Q: How does a nanobody grip a surface where a helix bearing both acidic and basic side chains lies beside strands and loops that mix polar and oily groups? That is the problem at this site on a bacterial single-stranded DNA-binding protein.

The target is: MFSQTFSIKERKKKVSEITIAGNLGQQPELRYAQSGKANVRLSVAVTTGRDDTKQTHWFEVKCWDTLAERMSELSKGTRVIVKGRMKEDSWETKDGQKRTKLCLYADEAGPSYRWEERGSVKQDNQAVQAVQRGFDSDQEPF

The starting nanobody is: QVQLQESGGGLVQAGGSLRLSCAASGNTFSIFVMGWYRQAPGKEREFVAAINRRLQPSYADSVKGRFTISRDNAKNTVYLQMNSLKPEDTAVYYCASISREYWGQGTQVTVSS

The predicted pose of the binder on its target:
Amino acid sequence: MFSQTFSIKERKKKVSEITIAGNLGQQPELRYAQSGKANVRLSVAVTTGRDDTKQTHWFEVKCWDTLAERMSELSKGTRVIVKGRMKEDSWETKDGQKRTKLCLYADEAGPSYRWEERGSVKQDNQAVQAVQRGFDSDQEPF
Amino acid sequence: QVQLQESGGGLVQAGGSLRLSCAASGNTFSIFVMGWYRQAPGKEREFVAAINRRLQPSYADSVKGRFTISRDNAKNTVYLQMNSLKPEDTAVYYCASISREYWGQGTQVTVSS
Repeated sequence: MFSQTFSIKERKKKVSEITIAGNLGQQPELRYAQSGKANVRLSVAVTTGRDDTKQTHWFEVKCWDTLAERMSELSKGTRVIVKGRMKEDSWETKDGQKRTKLCLYADEAGPSYRWEERGSVKQDNQAVQAVQRGFDSDQEPF
Repeated sequence: QVQLQESGGGLVQAGGSLRLSCAASGNTFSIFVMGWYRQAPGKEREFVAAINRRLQPSYADSVKGRFTISRDNAKNTVYLQMNSLKPEDTAVYYCASISREYWGQGTQVTVSS
């Protein structure tokens, strides 16, 4: 059951809503539009399975405004929880090829303390911060 | 309530440098990101630079490589080092808490040819 503490404004169309928990694969990069609107893109590594079946799934998360400013303060490797709506962003390359990327547009987000030990941050999947999935030379602008 | 006070503006020749300062006072617990905006006559206010409490900076493309923002968390003070100034940088520079709840009064920067 979803919380009743949020706005009662109805959404115009149905969307996929999900909640993920995982670790930041790189330092958040905070950006500001000319209007002053803040945005941040997060790369979140979600690991499933155990032992030989362990797999890491990467989610691109987009946050705006005050949420973006607060999430930008987190460090690479920090475990986060994100609730939001999945949307497919699409664009065309210079060659006319259509590219798509599935992004999680955050409604709520924050640090997760599930496995945090006092005075340290566990480091999972740091080696992959330079290798992001799926983009050719015509990457999304943010 | 928070007050922001800018200083360091003035007149400088093209190619010169200036350093702006902005000190925050009052109840500063709500200030997470501080930064600078500027407004030239007849133009809308535009973003220049911001810095969070982890000292991670963000810059507008037009100033990247020439301007450096820094922050002293203990003093609640942010600085903007402006190098290689151009006449296009002429504006009133405003310090802001980037949630845009608090603004300074502005300091004039004039870059002559």

A: The structures and the changes in binding both come from computer prediction, with nothing measured at the bench. Numbering runs sequentially along each chain, without an antibody scheme, and every edit is to the binder.

Q: The first variant combines p.Phe32Leu in CDR1 with p.Arg100Gln in CDR3. What happens?

A: The start has no reliable placement, so the old contacts are unknown. The variant ranks better and becomes the current lead. Binder Leu32 rests against target Arg70, while Gln100 finds no lasting partner. Less bulk or less positive charge may help, but the edits cannot be separated.

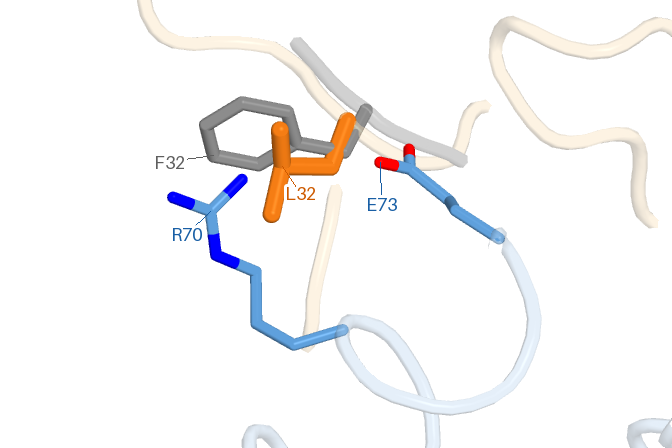
The p.Phe32Leu edit beside target Arg70 and Glu73, with the old side chain gray, the new one orange and target residues blue. The close-ups each come from a single predicted structure, whose polar contacts are dashed; the discussion ignores those that don't recur across predictions.

Q: What about p.Val33Ala in CDR1?

A: Val33 lies against target Glu69. Trimming it ranks far worse, and the binder has no convincing position. At this stage, the interface seems to depend on valine's extra methyl groups.

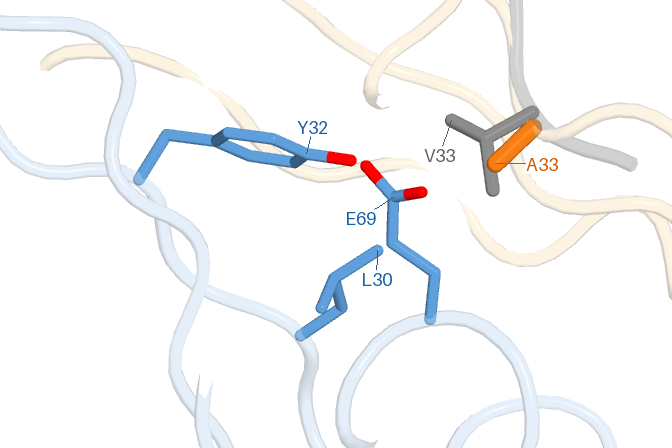
The p.Val33Ala edit, overlaid on the earlier pose, near target Leu30, Tyr32 and Glu69.

Q: And p.Ile98Asn in CDR3?

A: Ile98 only grazes target Glu69. This variant ranks far better and takes over as the current lead. Asn98 grazes the same residue, so contacts do not explain the gain. A small polar amide may suit the acidic surroundings better than a branched hydrocarbon.

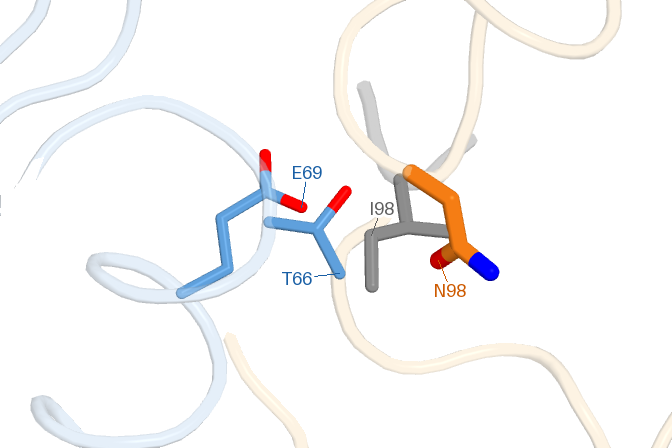
The p.Ile98Asn edit near target Thr66 and Glu69.

Q: Suppose p.Arg53Tyr in CDR2 comes with p.Asn98Arg?

A: Arg53 lies against target Glu73 and forms a salt bridge with it, despite the nearby positive charge of target Arg70; Asn98 brushes target Glu69. The pair ranks far worse, with no dependable placement. Tyrosine cannot supply the salt bridge, though a long arginine at 98 could also be responsible.

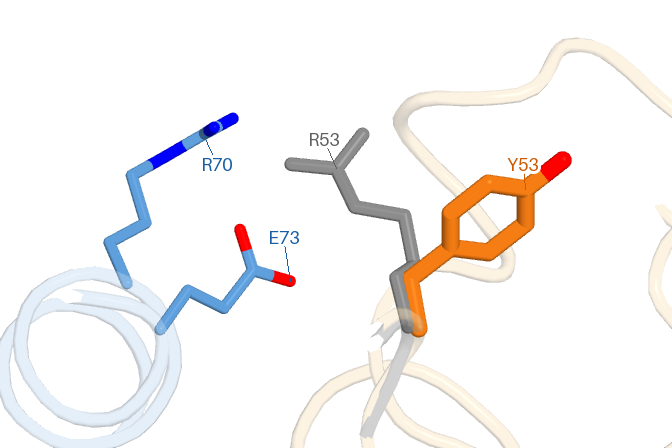
The p.Arg53Tyr edit, overlaid on the earlier pose, with target Arg70 and Glu73.

Q: How do p.Asn98Phe and p.Ser99Gly fare?

A: Asn98 has only its glancing contact, but Ser99 hydrogen-bonds to the backbone of target Thr66 and, through both side chain and backbone, to target Glu69. The result ranks worse. Phe98 covers target Thr66, Glu69 and Arg70, Gly99 keeps only its backbone bond, and binder Asn52 loses its hydrogen bond to target Ser72. Added packing apparently fails to repay the lost polar contacts.

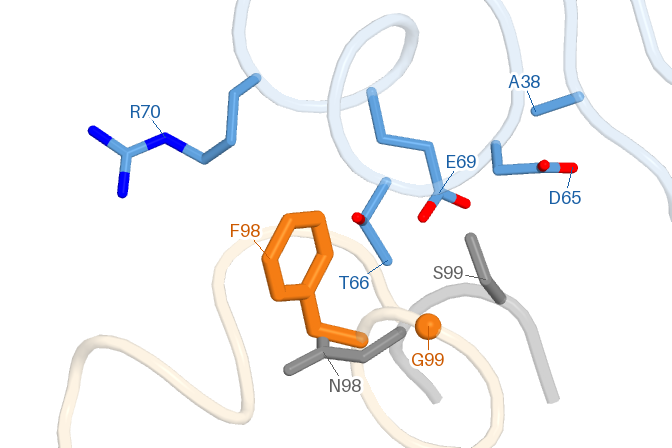
The p.Ser99Gly and p.Asn98Phe edits near target Asp65, Thr66, Glu69 and Arg70.

Q: What of p.Arg53Asn, p.Ser58Leu and p.Ser99Ala together?

A: Arg53 and Ser99 hold the target helix, while Ser58 in CDR2 bonds to the backbone of target Leu30 and touches target Tyr32. This combination ranks far worse and cannot be placed reliably. Each edit removes a bonding group, so any could contribute.

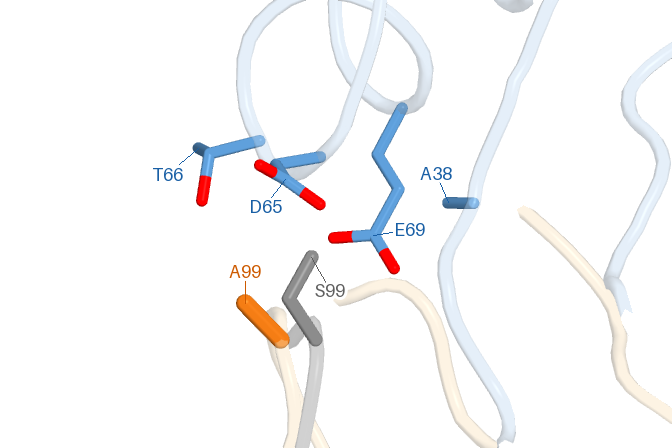
The p.Ser99Ala edit, overlaid on the earlier pose, near target Asp65, Thr66 and Glu69.

Q: What does p.Met34Arg in CDR1 do?

A: Met34 has no consistent target contact, and replacing it ranks worse. Arg34 has none either, but the bond from binder Asn52 to target Ser72 disappears. This position usually faces a nanobody's core, where a charge could disturb the neighboring loops.

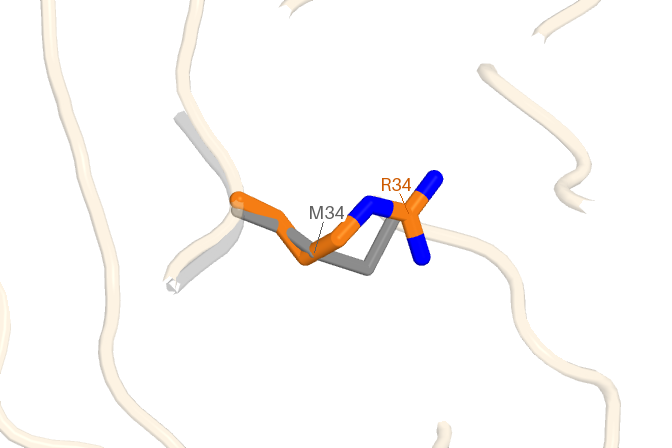
The p.Met34Arg edit, with no target residue near enough to draw.

Q: And p.Leu32Gln with p.Gln100Thr?

A: Leu32 leans on target Arg70. In the current lead, Gln100 bonds to the backbone of target Ser35 and Gly36 and nestles against that glycine. The variant ranks far worse. Gln32 touches target Arg70 and Glu73, while Thr100 has no stable partner. Threonine is probably too short to reach, although losing leucine's oily surface may matter too.

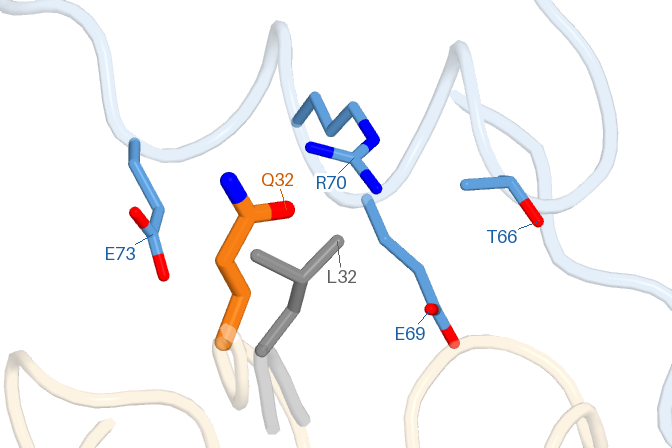
The p.Leu32Gln edit near target Thr66, Glu69, Arg70 and Glu73.

Q: What if CDR2 takes p.Asn52Ser, p.Arg53Lys and p.Gln56Lys?

A: Asn52 bonds to target Ser72, Arg53 pairs with target Glu73, and Gln56 skims target Gln27 and Ser72. The set ranks far worse. Ser52 and Lys56 make no lasting contact, and Lys53 scarcely reaches Glu73. Binder Leu32 gains contact with that glutamate, but framework Glu46 loses its bond to target Gln34. Positive charge alone seems insufficient without suitable reach and geometry.

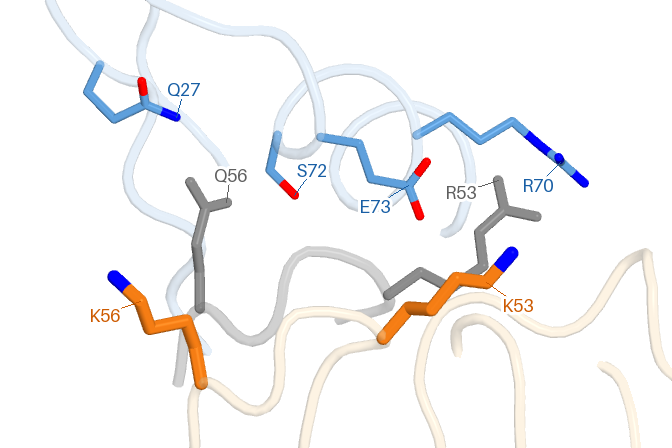
The p.Gln56Lys and p.Arg53Lys edits near target Gln27, Arg70, Ser72 and Glu73.

Q: How about p.Leu32Asn, p.Arg54Asp and p.Asn98Glu?

A: Leu32 meets target Arg70, and Asn98 brushes target Glu69. Arg54 in CDR2 lies along target Glu73, bonding to its backbone and to target Ser75. The variant ranks far worse, and no trustworthy arrangement emerges. The new carboxylates may be repelled by the target's glutamates, and leucine's packing surface is gone too.

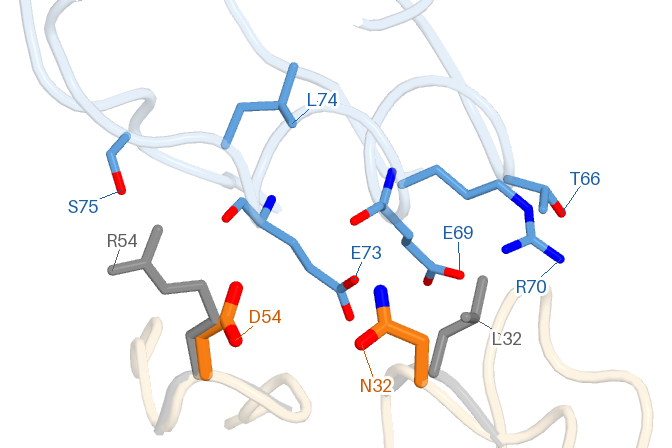
The p.Arg54Asp and p.Leu32Asn edits, overlaid on the earlier pose, near target Arg70, Glu73 and Ser75.

Q: And p.Asn52Lys plus p.Arg54Ile?

A: Asn52 bonds to target Ser72, and Arg54 to target Glu73 and Ser75. Replacing both ranks far worse, leaving the binder's position uncertain. Lysine may be too long for asparagine's place, and isoleucine's side chain cannot hydrogen-bond.

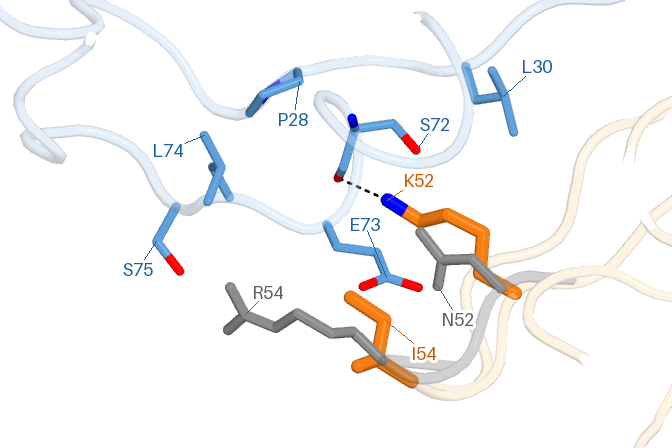
The p.Asn52Lys and p.Arg54Ile edits near target Ser72, Glu73 and Ser75.

Q: What comes of p.Arg53Phe, p.Arg54Lys and p.Ser99Gly?

A: Both arginines engage target Glu73, and Ser99 bonds to target Thr66 and Glu69. This variant ranks far worse, without a credible placement. Removing polar links from both CDR2 and CDR3 is a plausible cause, but no single edit can be blamed.

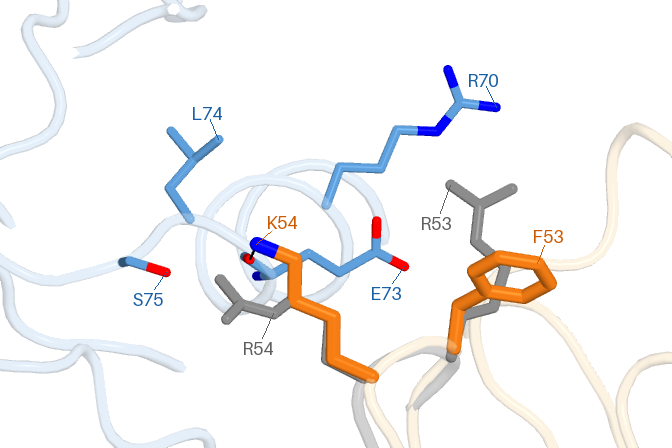
The p.Arg54Lys and p.Arg53Phe edits near target Arg70, Glu73 and Ser75.

Q: How does p.Val33His do alone?

A: Val33 sits against target Glu69, and histidine there ranks far worse. His33 touches target Leu30 as well as Glu69, while binder Asn52 loses its bond to target Ser72. The ring may wedge the surfaces apart.

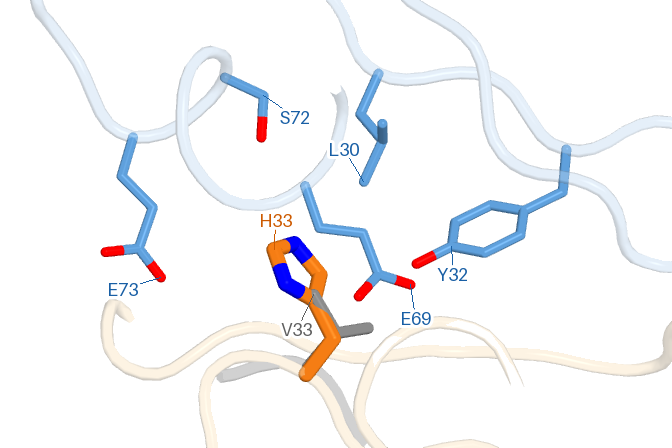
The p.Val33His edit near target Leu30, Glu69 and Ser72.

Q: What about p.Leu32Arg, p.Val33Leu and p.Gln100Met?

A: The old residues contact target Arg70, Glu69 and the Ser35–Gly36 backbone, respectively. Together the edits rank far worse, and the complex is too uncertain to read. Arg32 might repel target Arg70, Leu33 might crowd the helix, and methionine lacks glutamine's bonding amide.

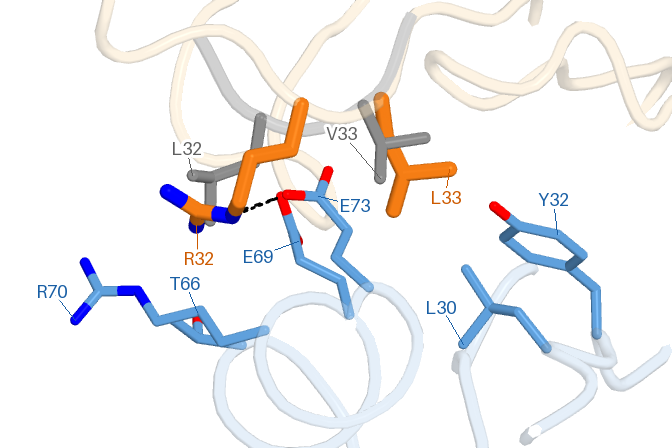
The p.Leu32Arg and p.Val33Leu edits near target Leu30, Glu69 and Arg70.

Q: And p.Val33Ile with p.Ser58Ile?

A: Val33 touches target Glu69; Ser58 bonds to target Leu30's backbone and meets target Tyr32. The pair ranks worse. Ile33 keeps the Glu69 contact, joined by binder Leu32. Ile58 touches both of serine's partners without the hydrogen bond, and binder Asn52 loses its bond to target Ser72. Extra hydrocarbon seems a poor trade for those bonds.

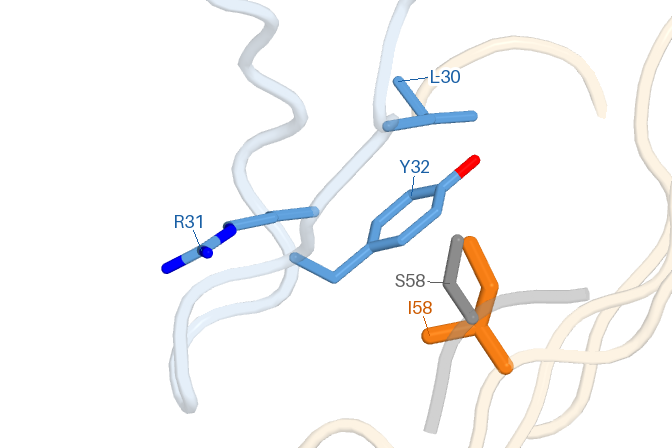
The p.Ser58Ile edit beside target Leu30, Arg31 and Tyr32.

Q: What happens with p.Ser30Gly, p.Val33Ala and p.Arg54Lys?

A: Binder Ser30 in CDR1 has no regular partner, Val33 touches target Glu69, and Arg54 bonds to target Glu73 and Ser75. The variant ranks better, so all three edits enter the current lead. Gly30 stays free, and Lys54 rests on Glu73 without arginine's bonds. Binder Ala33 still touches Glu69 and adds a backbone hydrogen bond to it. Binder Leu32 spreads onto target Thr66 and Glu69, while Ser99 swaps its side-chain bonds to those residues for one to target Asp65.

Alanine may let CDR1 settle closer. Since the same edit alone ranks far worse in an earlier background, its effect probably depends on Asn98 or the accompanying edits.

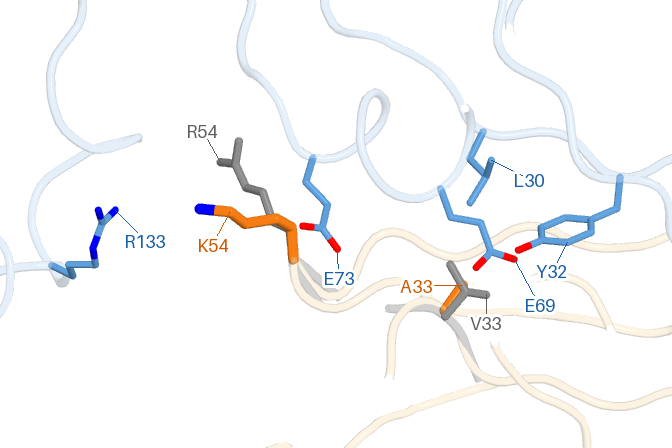
The p.Arg54Lys and p.Val33Ala edits near target Glu69 and Glu73, with the earlier binder overlaid on the variant's pose.

Q: How do p.Lys54Glu and p.Ser99Gly compare?

A: Lys54 rests on target Glu73, and Ser99 bonds to target Asp65 and Glu69. This pair ranks worse. Glu54 still touches Glu73, Gly99 retains only the backbone bond to Glu69, and binder Ala33 loses its own. Charge repulsion and the missing hydroxyl could both contribute.

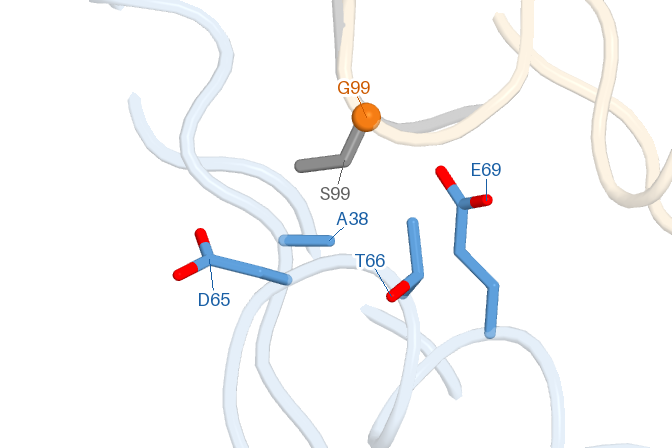
The p.Ser99Gly edit near target Asp65, Thr66 and Glu69.

Q: And p.Asn98Tyr?

A: Asn98 lightly brushes target Thr66 and Glu69. Tyrosine ranks far worse. It hardly reaches Glu69, yet binder Leu32 loses Thr66, binder Ala33 loses its backbone bond, and Ser99's side chain switches from target Asp65 to Glu69. The ring probably displaces its neighbors.

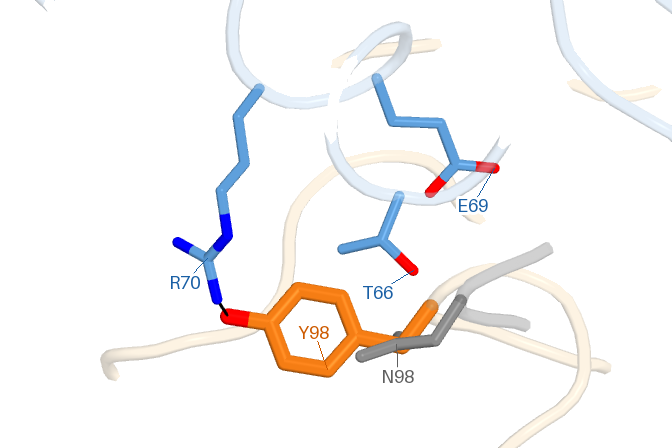
The p.Asn98Tyr edit near target Thr66, Glu69 and Arg70.

Q: Which design comes out best overall?

A: The one carrying p.Ser30Gly, p.Phe32Leu, p.Val33Ala, p.Arg54Lys, p.Ile98Asn and p.Arg100Gln. It ranks far better than the start, with a confidently predicted interface.

Its sequence is: QVQLQESGGGLVQAGGSLRLSCAASGNTFGILAMGWYRQAPGKEREFVAAINRKLQPSYADSVKGRFTISRDNAKNTVYLQMNSLKPEDTAVYYCASNSQEYWGQGTQVTVSS

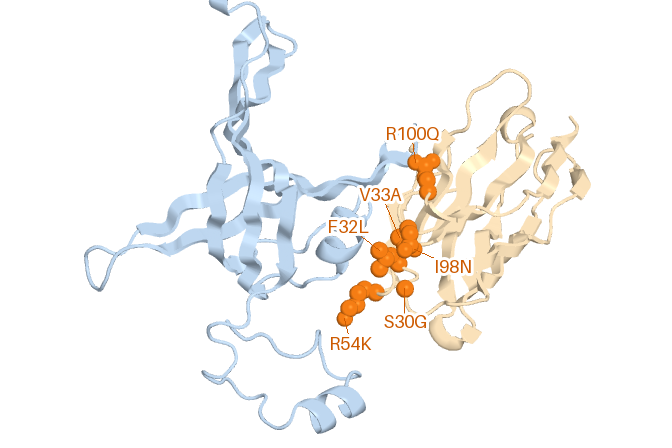
The whole final complex, with the target pale blue, the binder pale orange and side chains that differ from the start as orange spheres.

Q: What does this target want from a binder?

A: Along the target helix, the predictions favor compact packing and well-placed polar groups. Binder Leu32 covers target Thr66, Glu69 and Arg70, beside a small residue at 33, alanine or valine depending on context. Binder Asn52 bonds to target Ser72, Arg53 pairs with target Glu73, and a long basic residue at 54 lies alongside. In CDR3 they favor serine's hydroxyl at 99, near target Asp65, and asparagine at 98, despite its scant contact.

On the adjacent strands and loops, binder Ser58 and Gln100 bond to the backbone of target Leu30 and Gly36. The unedited binder residues Tyr37, Glu46, Phe47 and Ala50 complete the patch around target Tyr32, Gln34 and Gly36.

The predictions disfavor bulk at binder positions 33 and 98 and arginine at 34. On the weaker evidence of combined edits, they also disfavor acids at 54, polar replacements for Leu32, and exchanging hydrogen bonds for oily contact.